# Mutating a minibinder against a spider Wnt protein

The target is Protein Wnt from Araneoidea, a group of spiders; the sequence shown may be one domain of it.

Target sequence: MTPCQRGGGDAPHVGDEEGADSCSPRISRSIAAHLWGNVHKLSGNETQGGTSEQAFVSSLASAGLAIAVGRACAEGRIKTCSCGKESREPPPSDFKWGGCADNIGYGVKAAKAFSSEPFDRRKFRANVDVRLHRHNSRVGWRAVRSSWRLQCKCHGVSGSCEAKTCWKALPSLLDVGAKLKLKHRDAEEAKPVPVGRKTKLLPSTARFNKDDLVYTVKSPDYCVFDPSSGSAGTKGRQCNSTTTDSFGCEAMCCSRGYLTTWTEREERCGCKFQRCCYVTCNTCKIRTNLNLCL

Starting binder sequence: SDDDEFDKSLKKAIKVLAINLFILFSSKSKSFSDAAEGLKSALSILEKFEDESKGNESLSELAKVFKDHLKEIIEYLEKLIKES

Predicted starting complex, target first:
Amino acid sequence: MTPCQRGGGDAPHVGDEEGADSCSPRISRSIAAHLWGNVHKLSGNETQGGTSEQAFVSSLASAGLAIAVGRACAEGRIKTCSCGKESREPPPSDFKWGGCADNIGYGVKAAKAFSSEPFDRRKFRANVDVRLHRHNSRVGWRAVRSSWRLQCKCHGVSGSCEAKTCWKALPSLLDVGAKLKLKHRDAEEAKPVPVGRKTKLLPSTARFNKDDLVYTVKSPDYCVFDPSSGSAGTKGRQCNSTTTDSFGCEAMCCSRGYLTTWTEREERCGCKFQRCCYVTCNTCKIRTNLNLCL
Amino acid sequence: SDDDEFDKSLKKAIKVLAINLFILFSSKSKSFSDAAEGLKSALSILEKFEDESKGNESLSELAKVFKDHLKEIIEYLEKLIKES
Repeated sequence: MTPCQRGGGDAPHVGDEEGADSCSPRISRSIAAHLWGNVHKLSGNETQGGTSEQAFVSSLASAGLAIAVGRACAEGRIKTCSCGKESREPPPSDFKWGGCADNIGYGVKAAKAFSSEPFDRRKFRANVDVRLHRHNSRVGWRAVRSSWRLQCKCHGVSGSCEAKTCWKALPSLLDVGAKLKLKHRDAEEAKPVPVGRKTKLLPSTARFNKDDLVYTVKSPDYCVFDPSSGSAGTKGRQCNSTTTDSFGCEAMCCSRGYLTTWTEREERCGCKFQRCCYVTCNTCKIRTNLNLCL
Repeated sequence: SDDDEFDKSLKKAIKVLAINLFILFSSKSKSFSDAAEGLKSALSILEKFEDESKGNESLSELAKVFKDHLKEIIEYLEKLIKES
């Protein structure tokens, strides 16, 4: 059967699989209907924007795709790619280029396609969500491209390293994720601004770096009790008044302030060695400050 | 040729994955927990896509690569959620 055929039986065109390829490979009607329904959610003038968490996930998904495809090439799992090319630069030390390098270039190519192919239509060029996804995905695969590592194998008698061959290897997702998590912490707030038929992202600060994660909507307010969103709120939560990290009172209490109280605990104190052989101790009450979010 | 058909298959698989992830991120995913749930939904769709592509070895293998990718991301996000 060389010509394209519709699915088995006398299936109608109902819920037609617009944009679906009916020739090869087959996509079931339920999958096509799901994709079609979800494409409708993208259509329209919705300008929802994105949080810094969404920016991180977009970058992580892009980075992970680059890693997965780049490794799959070196593992022989993908027919149209193979080992990455050897470095054009001579090695800087006593090793030779060798082995099967991860295909960083093909992995990045796939990640670029991931962020652009489904959204390169005219109707999405003003869409803030698409613009954010493209930008933050680019941050992700750029982080992968800059994070390769030398991986080496020693050759010699009895475990000595008399000769070694090295190749470029992709980092683990965990390693790149840690880098992207720092970028999440330092993500840049931006405003969407229409310019002609496009939407641009203008930074809120004077400095805009194309390697920064970008968001347009502040994260959901975890600071307020809201059972519909699953937020327990931060009222009454303990915080540390002496740090500026996430356990610090400014961040934990969401700038609402905190109440300093104190609590007592008992500790052994005034311990004395009695006669020859035993120690006796008093009980002392020690006052400890306690900061609680308002 | 086989190479041309594979490039079309790769492009289609990337499109399916990207559309599902973008839709899930745009409609609901405001937190890491929301993103992890959205990725689990995308994973189940990709599993069905893999199932339907068993007659095409190249496409089935791409689906497996993308599945492994999604599983790793979900695992990473769940780790972050637990540590927060």

The structures here are predicted, and each verdict on binding is computed from them, not measured.

## Step 1: K11R/S58D

Checked K11R/S58D in silico; it looks like a wash against the current lead, which is still the starting design. K11 sits on the binder's helix 1 and only grazes the target's E117, while R11 forms a salt bridge with it. S58, on helix 3, just brushes target K79, and D58 packs against that lysine. Both mutations place opposite charges together, but the binder's F6, L10 and I14 each lose a contact with the target, which may cancel the gain. The starting design stays the lead.

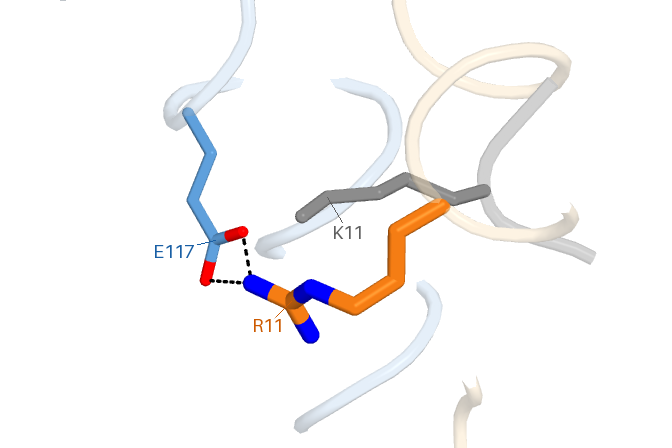
K11R beside target residue E117, with the old side chain in gray, the new one in orange and the target in blue. In every panel, a dashed line is a polar contact in that particular model; the text follows the consensus of the predictions, so the two can differ.

## Step 2: E72D/Y76D

If E72D/Y76D goes ahead, the current lead is predicted to be by far the better binder of the target. Both positions are on helix 3. In the lead, E72 packs on target L173, while Y76 packs on target F56, L60, L174 and G177, and its side chain hydrogen-bonds to the backbone of G177 and A178. The variant's predicted placement is too uncertain for its new contacts to be read. A likely reason is that a small, charged aspartate at 76 suits this greasy surface poorly, though the two mutations are not tested apart. The lead is unchanged.

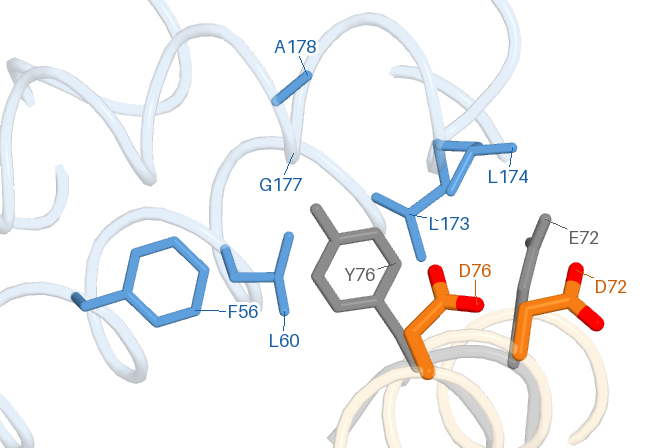
Y76D and E72D, laid onto the earlier design's pose, near target residues F56, L60, L173 and L174.

## Step 3: F22Y/S29G/K30Q/E61A

On this prediction, F22Y/S29G/K30Q/E61A would make binding no different. On helix 1, F22 packs on target L42, F119, D129, V130 and H133. Y22 keeps L42, F119 and H133, and its side chain hydrogen-bonds to the backbone of D129. In the loop that follows, residue 29 keeps its backbone hydrogen bond to target Q54. Residue 30 keeps its own to T51, and the Q30 side chain adds one to the backbone of G49 while giving up K30's packing on P220. On helix 3, A61 loses E61's salt bridge with target R77. The binder also shifts on the target, so gains and losses may simply offset each other. The lead stays as it was.

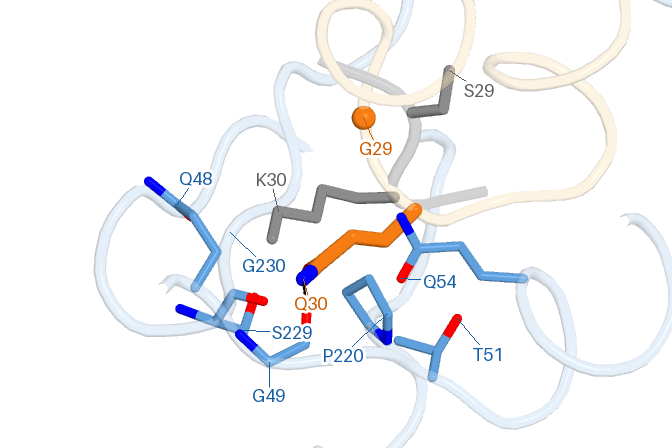
K30Q and S29G near target residues G49, T51, Q54 and P220, with the old binder laid onto the new pose.

## Step 4: F32W/L80M

As far as binding the target goes, F32W/L80M is predicted to be strongly detrimental. F32, on helix 2, packs on target E53, F56, V57, K181 and H184; W32 keeps E53, F56 and H184 but loses V57 and K181. On helix 3, M80 packs on the same F56 and K181 as L80 did. Tryptophan is larger than phenylalanine and may fit less easily here, but these contacts do not explain so large a drop. The starting design remains the lead.

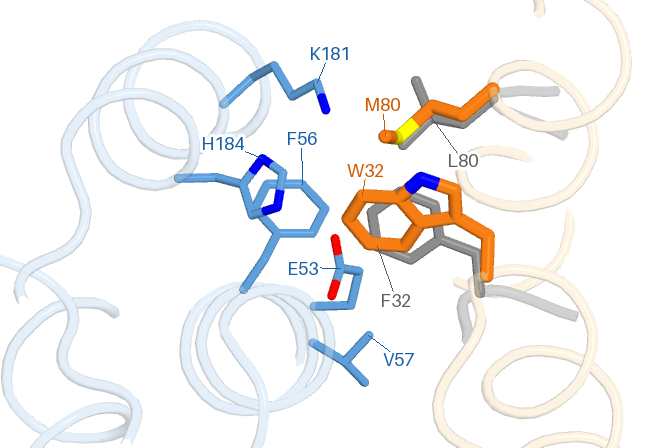
F32W and L80M near target residues E53, F56, V57, K181 and H184.

## Step 5: D4N/K12E/S58D/Y76I

As a result of D4N/K12E/S58D/Y76I, predicted affinity increases. Position 4, in the loop before helix 1, has no steady target contact either way. On helix 1, K12 pairs with target D21, whereas E12 pairs with target R26. On helix 3, D58 now forms a salt bridge with target K79. Further along that helix, I76 gives up Y76's hydrogen bonds and its packing on F56 and G177, but packs on target L60, L173 and L174. A nonpolar side chain plausibly suits those leucines, though no single mutation can claim the gain. This variant becomes the current lead, and all four mutations carry forward.

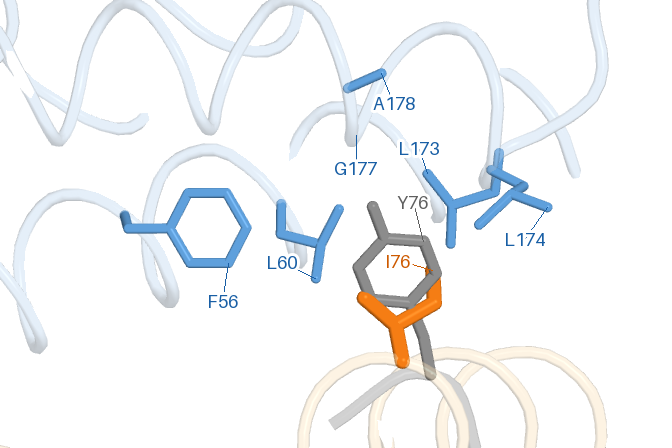
Y76I near target residues F56, L60, L173 and L174.

## Step 6: K48A/D68V

K48A/D68V in the binder, when compared with the current lead, produces looser predicted binding. K48, on helix 2, hydrogen-bonds with target S30 and packs on I31; A48 keeps only I31. D68, on helix 3, lightly touches target R77, and V68 has no steady contact. The binder also shifts, and F25 loses its backbone hydrogen bond to target Q54. Alanine has no polar group to replace the lysine's, which may contribute. Neither mutation is kept.

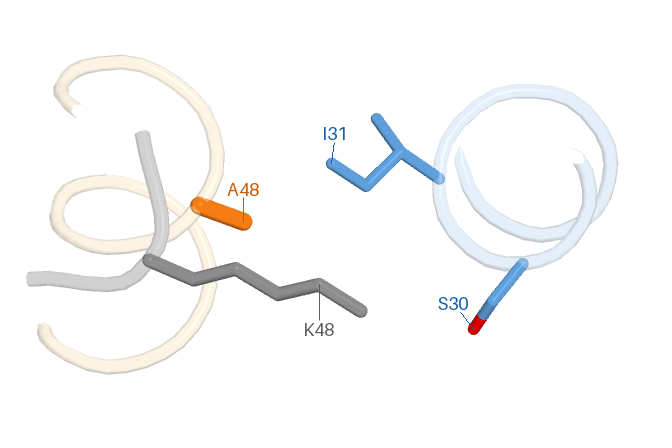
K48A near target residues S30 and I31.

## Step 7: S9T/E12A/L21N/I73L

Checked S9T/E12A/L21N/I73L in silico; it looks like a wash. The first three positions are on helix 1. S9 has no steady contact, while T9 packs on target P25. A12 also packs on P25 but loses E12's salt bridge with target R26. L21 packs on target F114, which N21 only grazes. On helix 3, I73 packs on target A61, and L73 reaches both A61 and L60. The small nonpolar gains may make up for the lost charge pair and the weaker contact at F114. The lead from Step 5 stays.

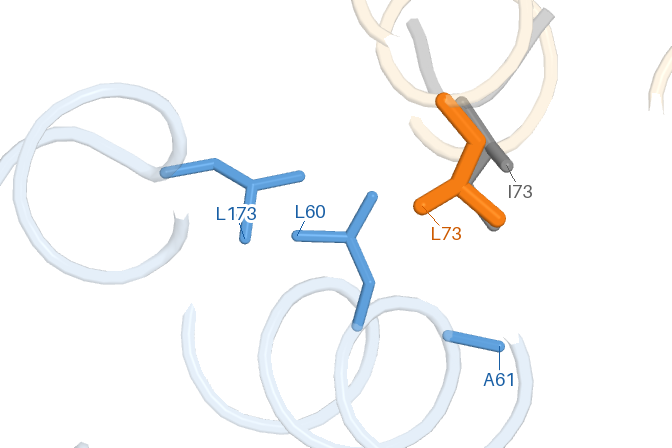
I73L near target residues L60, A61 and L173.

## Step 8: K8V/A18I/F22N/F49I

If K8V/A18I/F22N/F49I goes ahead, the current lead is expected to remain the better binder of the target. On helix 1, position 8 has no steady contact before or after. I18 keeps A18's packing on target F114 and adds P118. F22 packs on target L42, F119, D129 and V130, but N22 keeps only F119. On helix 2, residue 49 makes only slight contact in either form. The binder shifts as well. Asparagine is smaller and more polar than phenylalanine, so the loss at 22 is a plausible contributor, though not an isolated one. The lead stands.

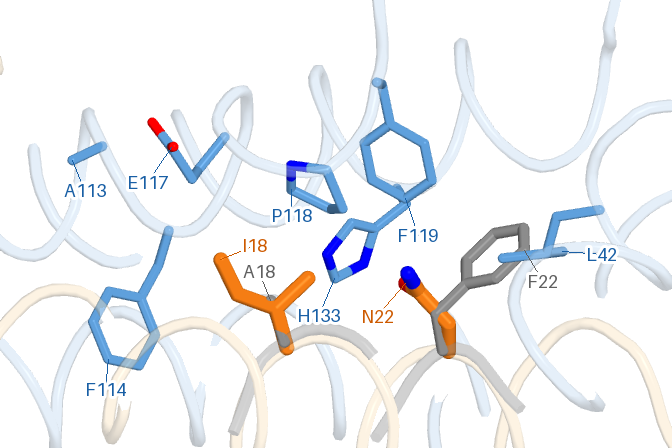
F22N and A18I near target residues L42, F114, P118 and F119.

## Step 9: D3K/L17I/S29G/E37A

On this prediction, D3K/L17I/S29G/E37A would make binding weaker. D3, in the first loop, lightly touches target K109, while K3 lightly touches T80. L17, on helix 1, packs on target L65 and F114; I17 loses L65 and only skims F114. Positions 29, in a loop, and 37, on helix 2, have no steady contact before or after. Isoleucine is as greasy as leucine but differently shaped, which may explain the poorer packing at 17. The lead is unchanged.

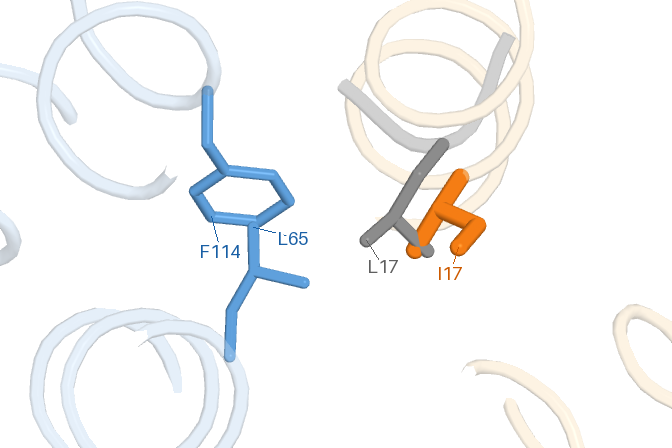
L17I near target residues L65 and F114.

## Step 10: D7E/K15L

As far as binding the target goes, D7E/K15L is predicted to be detrimental. D7, in the loop before helix 1, packs on target T80, and E7 has no steady contact. K15, on helix 1, just touches target P118, while L15 packs against it. Elsewhere, I14 loses target A110 and V65 loses A72. The contacts do not settle why the pair falls behind, since a nonpolar leucine against a proline is reasonable chemistry. The lead stays.

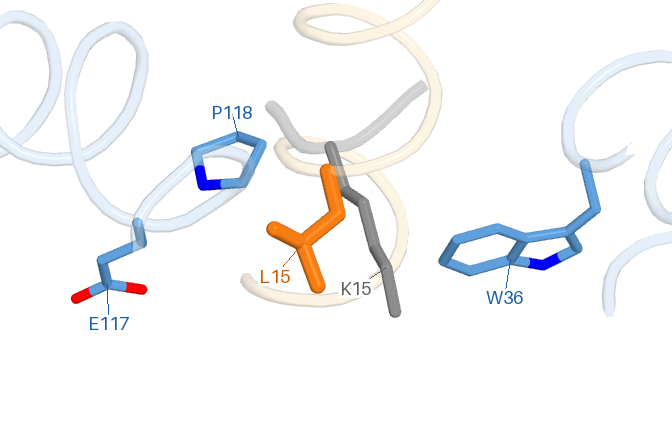
K15L near target residues W36, E117 and P118.

## Step 11: F6W/F22V/K30T/I73F

As a result of F6W/F22V/K30T/I73F, predicted affinity decreases sharply. F6, in the first loop, packs on target Y106, K109 and A110; W6 instead packs on I78, K79 and T80, with a hydrogen bond to T80. On helix 1, V22 keeps target L42 and F119 and gains H133, but loses D129 and V130. In the next loop, residue 30's backbone hydrogen bond moves from target T51 to Y222. On helix 3, F73 adds L60 to I73's contact with A61. The whole binder shifts, perhaps partly because valine fills less space than phenylalanine at 22. None of the four is kept.

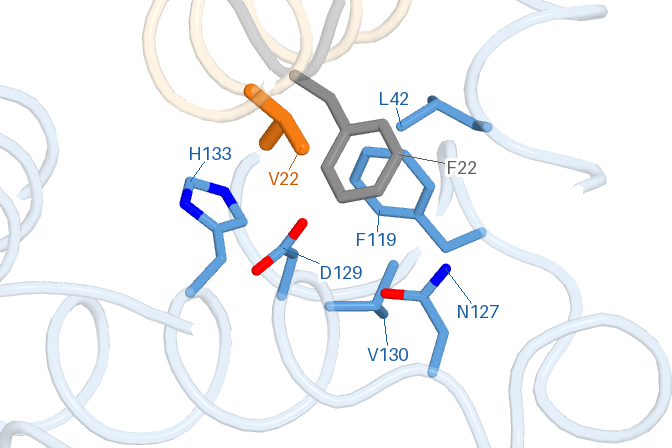
F22V near target residues L42, F119, D129, V130 and H133.

## Step 12: I14L/E61D

I14L/E61D in the binder, when compared with the current lead, produces equivalent predicted binding. I14, on helix 1, packs on target A110, A113 and F114, while L14 packs on A110 and L65. On helix 3, E61 has a salt bridge with target R77, but D61 only skims R77 and K79. Leucine and isoleucine are similarly nonpolar, so a swap at 14 may cost little. The lead remains the Step 5 design.

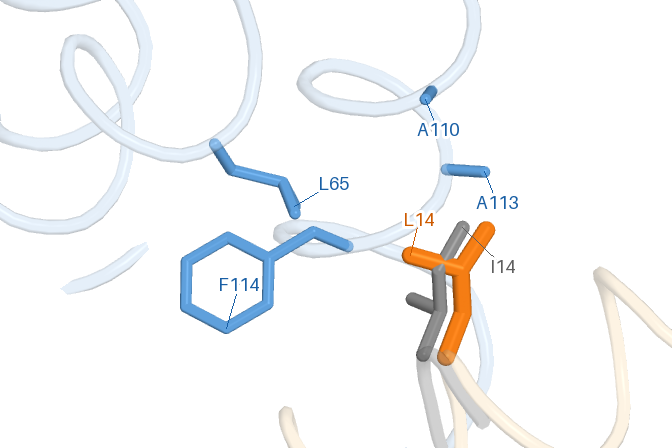
I14L near target residues L65, A110, A113 and F114.

## Step 13: D7S/I19L

Checked D7S/I19L in silico; it looks like a binder upgrade. In the first loop, S7 only grazes target T80, where D7 packed. On helix 1, I19 packs on target L35, V39 and P118, while L19 packs on L35, W36 and V39. Nearby, I23 gains target V39 and I45 gains L35, while E52 loses its hydrogen bond to S28. A leucine among these nonpolar residues is a sensible match, though D7S may also contribute. This variant becomes the current lead, carrying both mutations forward.

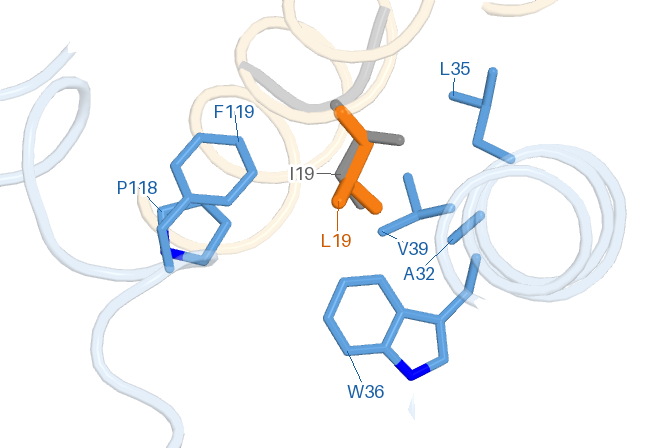
I19L near target residues L35, W36, V39 and P118.

## Step 14: F6A/L17Q/L21Y/D68Y

If F6A/L17Q/L21Y/D68Y goes ahead, the current lead is predicted to stay the better binder of the target. F6 packs on target Y106, K109, A110 and A113, but A6 touches only K79. On helix 1, Q17 keeps F114 but loses L65, while Y21 keeps F114 and adds A61. On helix 3, D68's faint contact with target R77 disappears in Y68. Alanine is much smaller than phenylalanine, so the loss at 6 may matter, but the four are not separated. The lead stands.

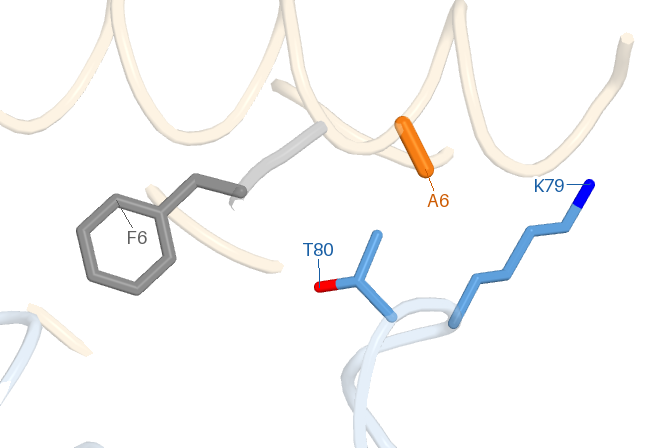
F6A near target residues K79 and T80, with the old binder laid onto the new pose.

## The final design

The best design overall is the Step 13 lead, which is the start plus D4N/D7S/K12E/I19L/S58D/Y76I. It is predicted to bind far better than the starting design.

Final binder sequence: SDDNEFSKSLKEAIKVLALNLFILFSSKSKSFSDAAEGLKSALSILEKFEDESKGNEDLSELAKVFKDHLKEIIEILEKLIKES

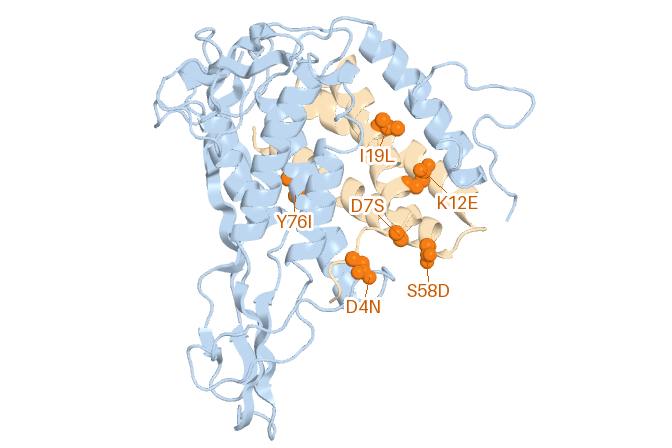
The whole final complex, with the target in pale blue, the binder in pale orange and the side chains that differ from the start as orange spheres.

## What this target wants from a binder

The predictions favor a nonpolar helix 1. Leucine at 17 and 19 and phenylalanine at 22 face a greasy stretch of the target that includes L35, V39, L65, F114 and F119. Position 14 accepts isoleucine or leucine. Position 22 tolerates tyrosine, but asparagine and valine appear there only in losing groups. Just before the helix, F6 covers target Y106 and A110, and both tryptophan and alanine at 6 come with losses.

On helix 3, position 76 favors a nonpolar side chain against target L60, L173 and L174. Isoleucine arrives with a gain, and aspartate with a steep loss. On helix 2, phenylalanine at 32 looks safer than tryptophan, though that test also changed position 80.

Charge helps at the edges, but less decisively. D58 matches target K79 and E12 matches R26, yet removing E12 in a group costs nothing overall. The salt bridge from E61 to R77 also seems dispensable, as both alanine and aspartate there come out level. K48 is worth keeping, with the caution that its loss was tested alongside another mutation.

What to avoid, then, is acid in the leucine patch and small or polar replacements for the buried phenylalanines. Most of these mutations were tested in groups, so each lesson is a lead to test singly rather than a settled rule.